Mutating a Nanobody Against a Protein Adenylyltransferase

The target is a protein adenylyltransferase from Eubacteriales, possibly a single domain of it.

Target sequence: MFSKYDVYTTVQSMYCYPDTDVLINKLDIRDKAELKQAEEEFTAVKQMALLQEPIKGRFTKTHLFRIHRFLFEDVYPFAGHIRKEQISKGDTMFYPPDLIDRELERVFKTIHSKKLLAEQDEEKRIQNLSQTMAELNIIHPFREGNGRSTRELIRCMALEYGLHINWGNTDRETLINAAIAAVDDDMAFCDVLRQCIEKKDT

Starting nanobody, numbered sequentially along the chain: QVQLVESGGGLVRTGGSLRLSCAASGSVTFILMAKWYRQAPGLQREWIATILNNGFKFYASSVEGRFTGSRENEETVYLYLNNLEPEDTAVYYCEVFILSTLRYYWGQGTQVTVSS

A model of the two together, with the target as the first chain:
């Protein structure tokens, strides 16, 4: 219930250029709005590639790291690496950096030990996806790009069920509201998942 | 297998211009992203430009305004080098991300030498 860690509002982030809130990047961009636009354009190219051929993996923390690296490697030096500083968003404090690795291991081990991918019931499949998505959301393992990398991993998990997710069927506000609710309810993504799951192959 | 060929380097006087070419060969290829780098003797490789398939272009501050990237077609990109200075002397490389393989490929490099 209580966190023993201080919430850091970053006066100077180790990930930002000195005296700025602009993330250090491989494009030499020093303006926040320009960086946001560049990041969106680069990741859109990479997301299009993933629709063509998803990154294959065994649903481990390494699989998540490979997804994040692929999406962000052309923009950020931290792509594919667990963050080393505390972050928060609104009133949500994410996991302390020194606990991230252990908690990722726990989440992914549960997928295998409880055989979540062998589930045959469609409602339970959606619940498994929502639970995994909610757990990864509160861990927030990266300095930036947690939403996009988590959604891609969940899309890969859904493919194991024969379910095709189109994240274009929802919007940013809906995803943000579900993520906020997911802090206290790991089923909070179920409605978004139902909205985004398209018909199964016949 | 995809092979990447850079060309267009050479010797040019200060203030001159060159057009570098980066062409993917092999079976059907579609360049999603083309990146240009350069490496001067004894220095680390420096990123200088990126051209995305959607038309967006990004430049390092050291070359912005002087260098222009463009896409000729799905398999070929150019880098126009204008107002060259001796400090621009380097081997220039392109790295491309190819849709059909989802992999990065490097060229062998092309030498640019700028004399005073």
């Amino acid at each position: 219930m209580f966190s023993k860690y201080d919430v850091y509002t970053t006066v100077q982030s180790m990930y930002c250029y000195p005296d700025t809130d602009v993330l250090i990047n491989k494009l030499d961009i020093r303006d926040k709005a320009e960086l946001k636009q560049a990041e969106e354009e680069f990741t859109a190219v990479k997301q299009m590639a993933l629709l063509q051929e998803p990154i294959k993996g065994r649903f481990t923390k390494t699989h998540l790291f490979r997804i994040h690296r692929f999406l962000f490697e052309d923009v950020y030096p931290f792509a594919g690496h667990i963050r080393k500083e505390q972050i928060s968003k609104g009133d949500t404090m994410f996991y302390p950096p020194d606990l991230i690795d252990r908690e990722l291991e726990r989440v992914f081990k549960t997928i295998h030990s409880k055989k979540l991918l062998a589930e045959q019931d469609e409602e339970k499949r959606i619940q498994n996806l929502s639970q995994t998505m909610a757990e990864l959301n509160i861990i927030h393992p990266f300095r930036e790009g947690n939403g996009r990398s988590t959604r891609e991993l969940i899309r890969c998990m859904a493919l194991e069920y024969g379910l095709h997710i189109n994240w274009g069927n929802t919007d940013r506000e809906t995803l943000i509201n579900a993520a906020i609710a997911a802090v206290d309810d790991d089923m909070a993504f179920c409605d978004v998942l139902r909205q985004c799951i398209e018909k199964k192959d016949t | 297998q995809v092979q990447l060929v850079e060309s267009g380097g050479g010797l040019v006087r200060t203030g001159g211009s060159l057009r570098l070419s980066c062409a993917a060969s092999g079976s059907v290829t579609f360049i999603l992203m083309a990146k240009w780098y350069r490496q001067a003797p004894g220095l680390q490789r420096e990123w200088i430009a990126t051209i995305l398939n959607n038309g967006f272009k990004f430049y390092a501050s050291s070359v912005e305004g002087r260098f222009t990237g463009s896409r000729e077609n799905e398999e070929t990109v150019y880098l126009y080098l204008n107002n060259l200075e001796p400090e621009d002397t380097a081997v220039y490389y392109c790295e491309v991300f190819i849709l059909s393989t989802l992999r990065y490929y490097w060229g062998q490099g092309t030498q640019v030498t700028v004399s005073s």

All structures and outcomes here come from computed predictions of the interface, not from measurement.

The first round makes two mutations in CDR2 of the starting design, the initial reference: L to M at position 52 and F to Y at position 58. L52 packs against the target's E41 and F42, and F58 against A38 and F42. The pair is a predicted loss and is discarded. No reliable pose emerges, so neither mutation can be singled out.

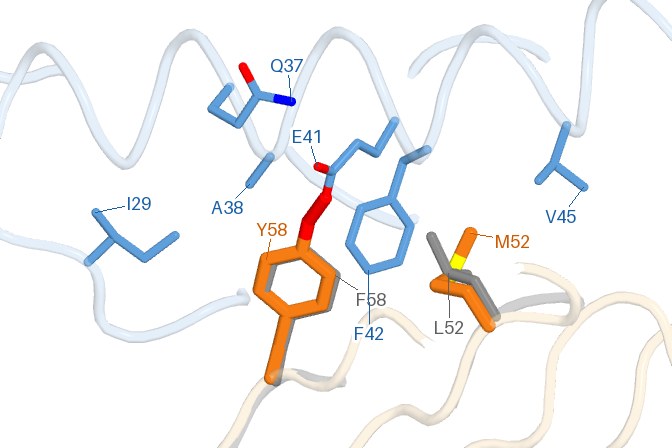
L to M at position 52 and F to Y at position 58 near the target's A38, E41 and F42, with old side chains gray, new ones orange and target residues blue. Throughout, dashed lines are the polar contacts of just the one model drawn; a bond that most other predictions lack is treated as absent in the text.

The second round mutates L to D at position 52, replacing the side chain that lies on the target's E41 and F42. A large predicted loss follows, without a dependable pose. Aspartate probably removes nonpolar contact with F42 while bringing a negative charge close to E41.

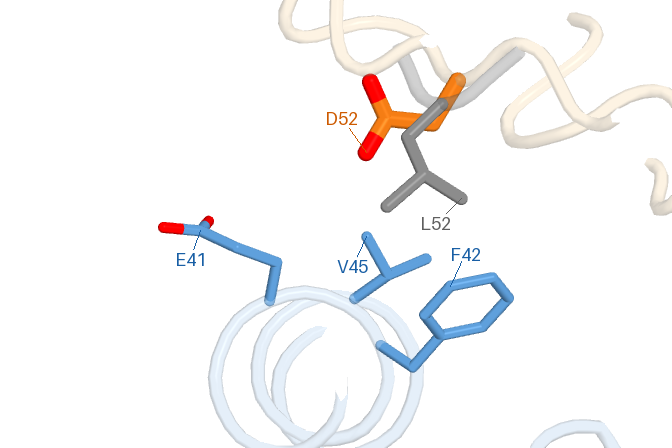
L to D at position 52, laid onto the reference pose beside the target's E41, F42 and V45.

Next comes F to D at position 56, where the CDR2 ring rests on the target's E41. This variant is far inferior by the score, and its placement is uncertain. A ring can cover the nonpolar stem of a glutamate, whereas a short carboxylate would be expected to repel its tip.

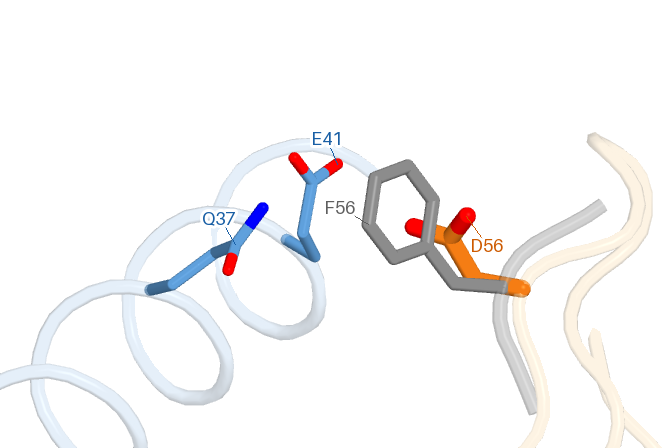
F to D at position 56, laid onto the reference pose near the target's Q37 and E41.

Round four mutates T to R at position 50, a small CDR2 residue in contact with the target's F42. The predicted loss is large. With no trustworthy pose to inspect, a plausible explanation is that the long, charged arginine cannot fit where threonine does.

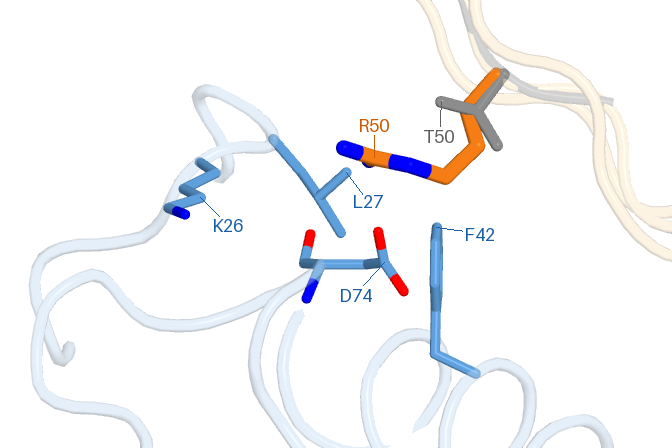
T to R at position 50, laid onto the reference pose near the target's L27, F42 and D74.

Round five tries L to F at position 52, again over the target's E41 and F42. The result is inferior by the score. F52 reaches V45 as well, and other contacts appear, but the binder's M33 loses the target's D74, F58 loses F42, and S61 loses a backbone hydrogen bond to D28. The larger ring seems to shift the surrounding interface.

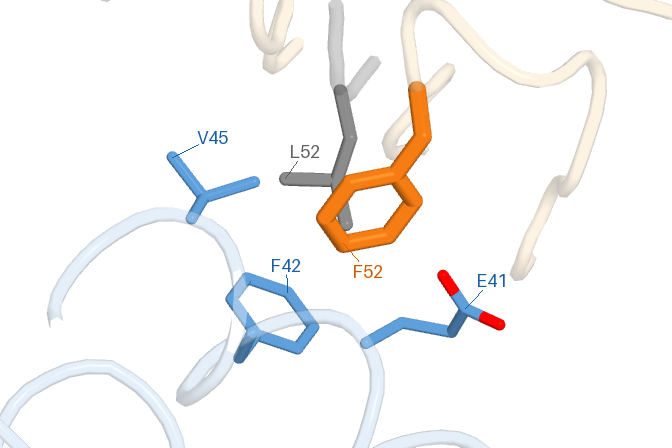
L to F at position 52, with the target's E41, F42 and V45.

In CDR3, round six mutates Y to P at position 104. The tyrosine hydrogen-bonds to the target's K46, E73 and D74 and packs on E73. The prediction is a large loss, with no convincing pose. Proline can make none of those side-chain bonds and may also distort the loop.

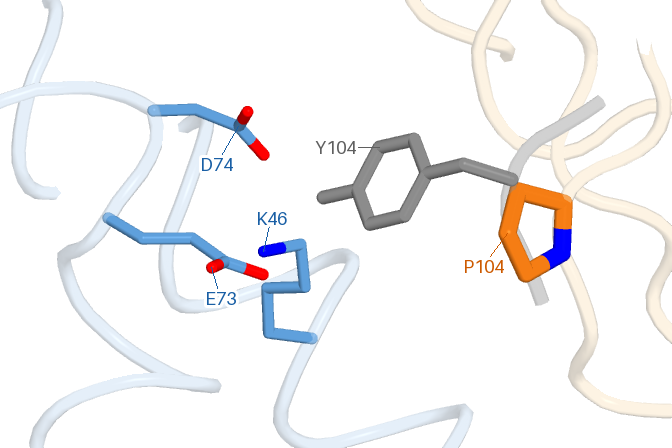
Y to P at position 104, with the target's K46, E73 and D74.

Round seven moves to CDR1 with L to R at position 32, where leucine sits against the target's V45. By the score the variant is far inferior, and it cannot be placed reliably. This nonpolar stretch of helix probably offers arginine no partner for its charge.

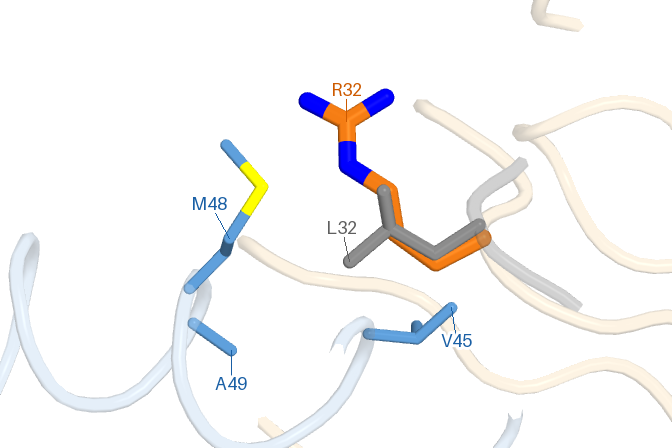
L to R at position 32, with the target's V45, M48 and A49.

The same contact with the target's V45 is altered in round eight, by L to V at position 32. This is a predicted loss, though smaller than with arginine. Valine still packs on V45, so the contacts give no clear cause; it may simply fill the space less well.

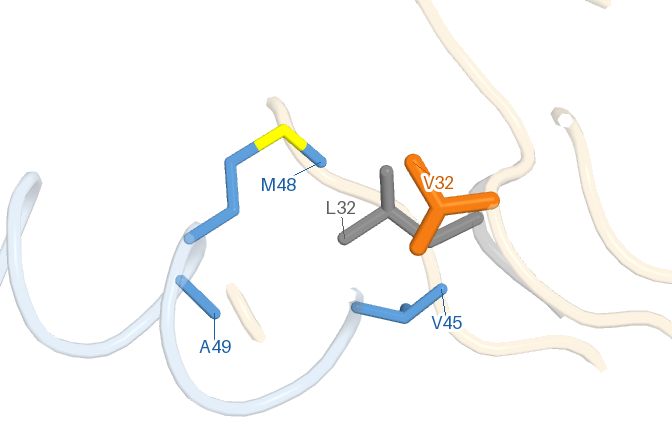
L to V at position 32, beside the target's V45, M48 and A49.

Round nine mutates Y to F at position 59, a CDR2 residue that only grazes the target's L27. The score is essentially unchanged, and the starting design remains the reference. Phenylalanine is just as peripheral, suggesting that the hydroxyl contributes little.

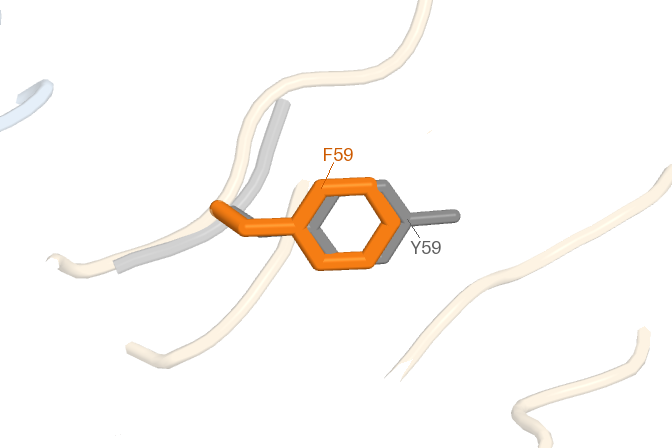
Y to F at position 59, with no target residue close enough to be drawn.

Round ten makes N to T at position 54 in CDR2, where asparagine hydrogen-bonds to the target's E41. The mutation brings a predicted gain and enters the reference. Threonine lacks the bond in this model and only brushes E41 and V45, so the contacts do not explain the improvement.

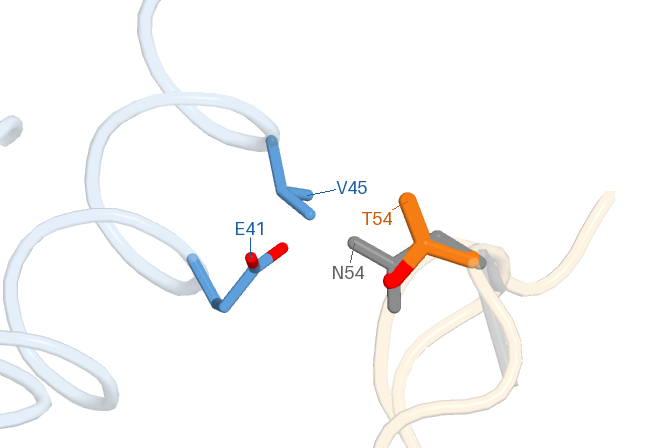
N to T at position 54, with the target's E41 and V45.

Round eleven combines F to Y at position 56 with L to D at position 102. F56 lies on the target's E41, while L102, in CDR3, packs against A49 and E53. Together they give a large predicted loss and no reliable pose. Repulsion between D102 and the target's E53 is plausible, but this round cannot separate the two mutations.

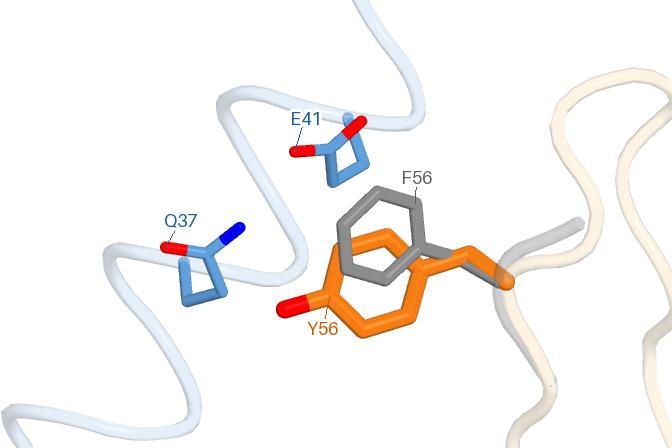
F to Y at position 56, laid onto the reference pose near the target's Q37 and E41.

Round twelve pairs N to V at position 53 with L to H at position 102. N53, in CDR2, skims the target's V45 and M48, and L102 rests on A49 and E53. The variant is superior by the score, and both mutations are carried forward. V53 remains a marginal contact. H102 keeps the packing and adds a hydrogen bond to the backbone of A49, on which the binder's L99 now also packs. These additions could account for the gain, although neither mutation is tested alone.

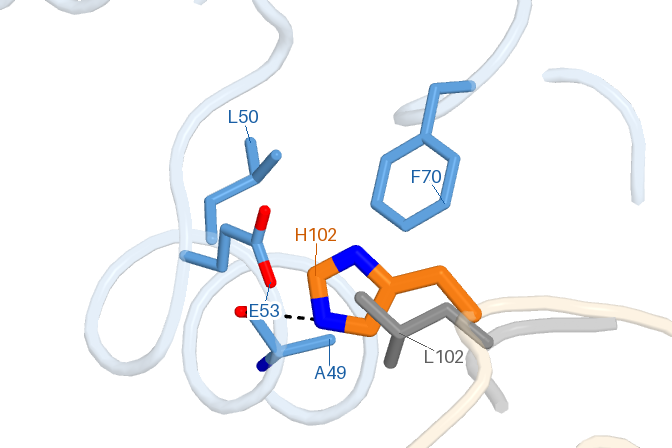
L to H at position 102, with the target's A49, L50, E53 and F70.

Round thirteen mutates F to H at position 58, whose ring packs on the target's A38 and F42. A predicted gain makes this the new reference. H58 instead lies against the target's loop residues L27 and I29 and hydrogen-bonds to the backbone of L27. The binder's W47 loses L27, but T54 gains a hydrogen bond to E41 and F56 extends over Q37 and A38. Histidine probably suits this site because it offers both a flat ring and a polar nitrogen.

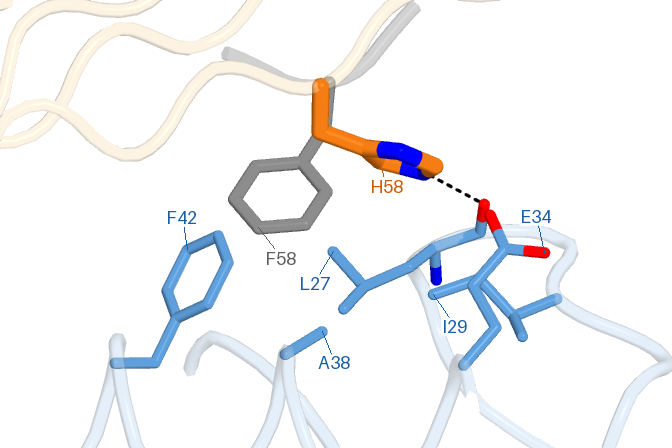
F to H at position 58, with the target's L27, I29, A38 and F42.

Round fourteen makes F to Y at position 56 by itself. The phenylalanine now covers the target's Q37, A38, E41 and F42. There is no appreciable predicted change, and F56 stays. Tyrosine keeps all these contacts except Q37, so the ring appears to be what matters. This also points to D102 as the likelier cause of the loss in round eleven, although the reference has since changed.

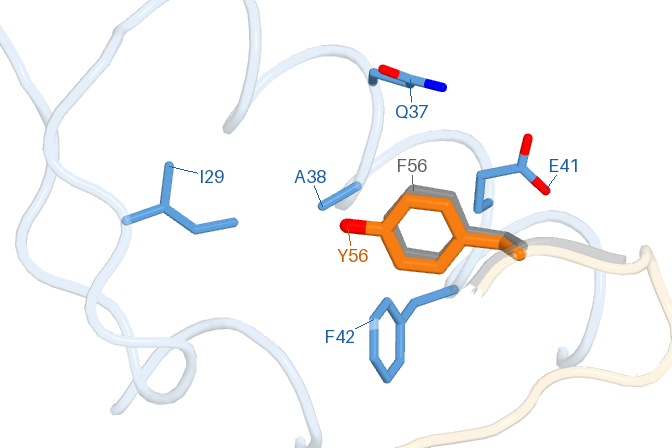
F to Y at position 56, with the target's Q37, A38, E41 and F42.

Round fifteen mutates V to E at position 53, which in the current reference packs on the target's M48. The variant is far inferior by the score. Glutamate hardly reaches M48, and the binder's Y104 stops packing on the target's D74. A charge beside a nonpolar patch is probably costly, even at a position with little contact.

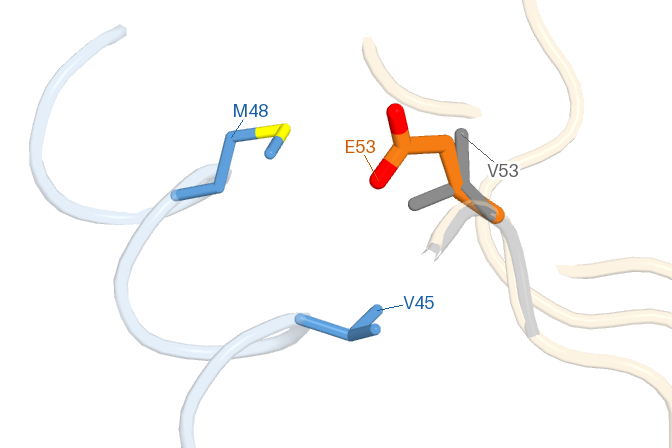
V to E at position 53, with the target's V45 and M48.

Round sixteen makes L to E at position 99, where the CDR3 leucine contacts the target's A49 and Q52. The score stays about level, and the reference is retained. E99 keeps Q52 but loses A49, while H102 gains a hydrogen bond to the backbone of the target's E53. These changes may offset each other, and the polar Q52 may make a charge easier to accommodate.

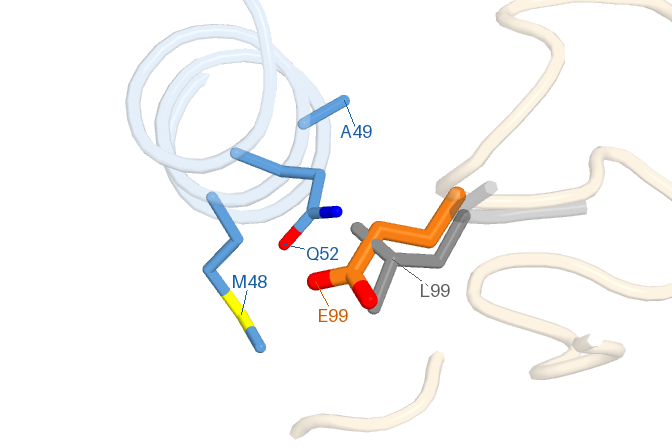
L to E at position 99, with the target's M48, A49 and Q52.

Round seventeen joins F to Y at position 56 and L to E at position 99, replacing the ring over the target's Q37, A38, E41 and F42 and the leucine on A49 and Q52. The combination is neither a predicted gain nor a loss, and is not adopted. Y56 gives up Q37 and E99 gives up A49, just as they do separately.

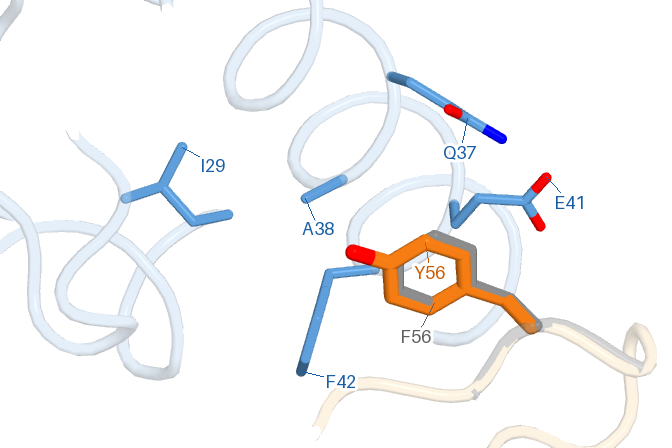
F to Y at position 56, shown with the target's Q37, A38, E41 and F42.

The best design is therefore the reference from round thirteen, carrying V53, T54, H58 and H102. It is far superior to the start by the score, and its interface is predicted with confidence.

Final sequence: QVQLVESGGGLVRTGGSLRLSCAASGSVTFILMAKWYRQAPGLQREWIATILVTGFKHYASSVEGRFTGSRENEETVYLYLNNLEPEDTAVYYCEVFILSTHRYYWGQGTQVTVSS

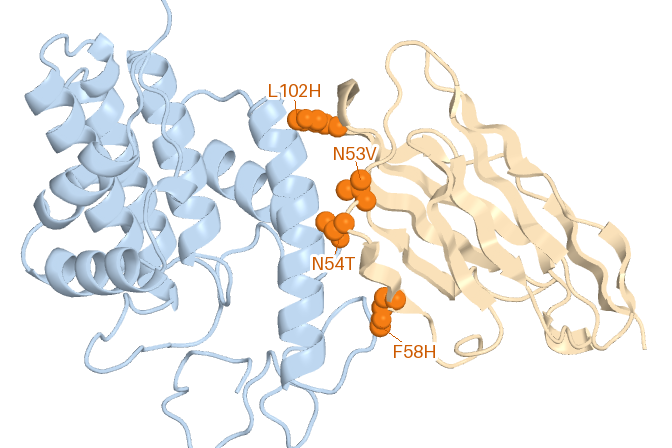
The whole final complex, with the target pale blue, the binder pale orange and side chains that differ from the start as orange spheres.

The predictions favor a binder that covers the target's helical surface from Q37 to A49 with uncharged side chains of suitable size. Leucine is preferred at binder position 32, against V45 and A49, and at 52, against E41, F42 and V45. Position 50 keeps a small threonine on F42, position 56 takes either phenylalanine or tyrosine, and valine is preferred to glutamate at 53, beside M48. The binder's M33 and F97 add packing on F42 and F70 respectively, though neither is varied.

Around this surface, the predictions favor polar groups with specific partners: T54 with the target's E41, H58 with the backbone of L27, and Y104 with K46, E73 and D74. H102 bonds to the backbone of A49, although its gain is seen only together with V53, and the untested K35 forms a salt bridge with D74. Binder positions 59 and 99 tolerate the mutations tried. The mutations to avoid are arginine at 32 or 50, acidic residues at 52, 53, 56 and probably 102, proline at 104, and a smaller side chain at 32 or a bulky ring at 52.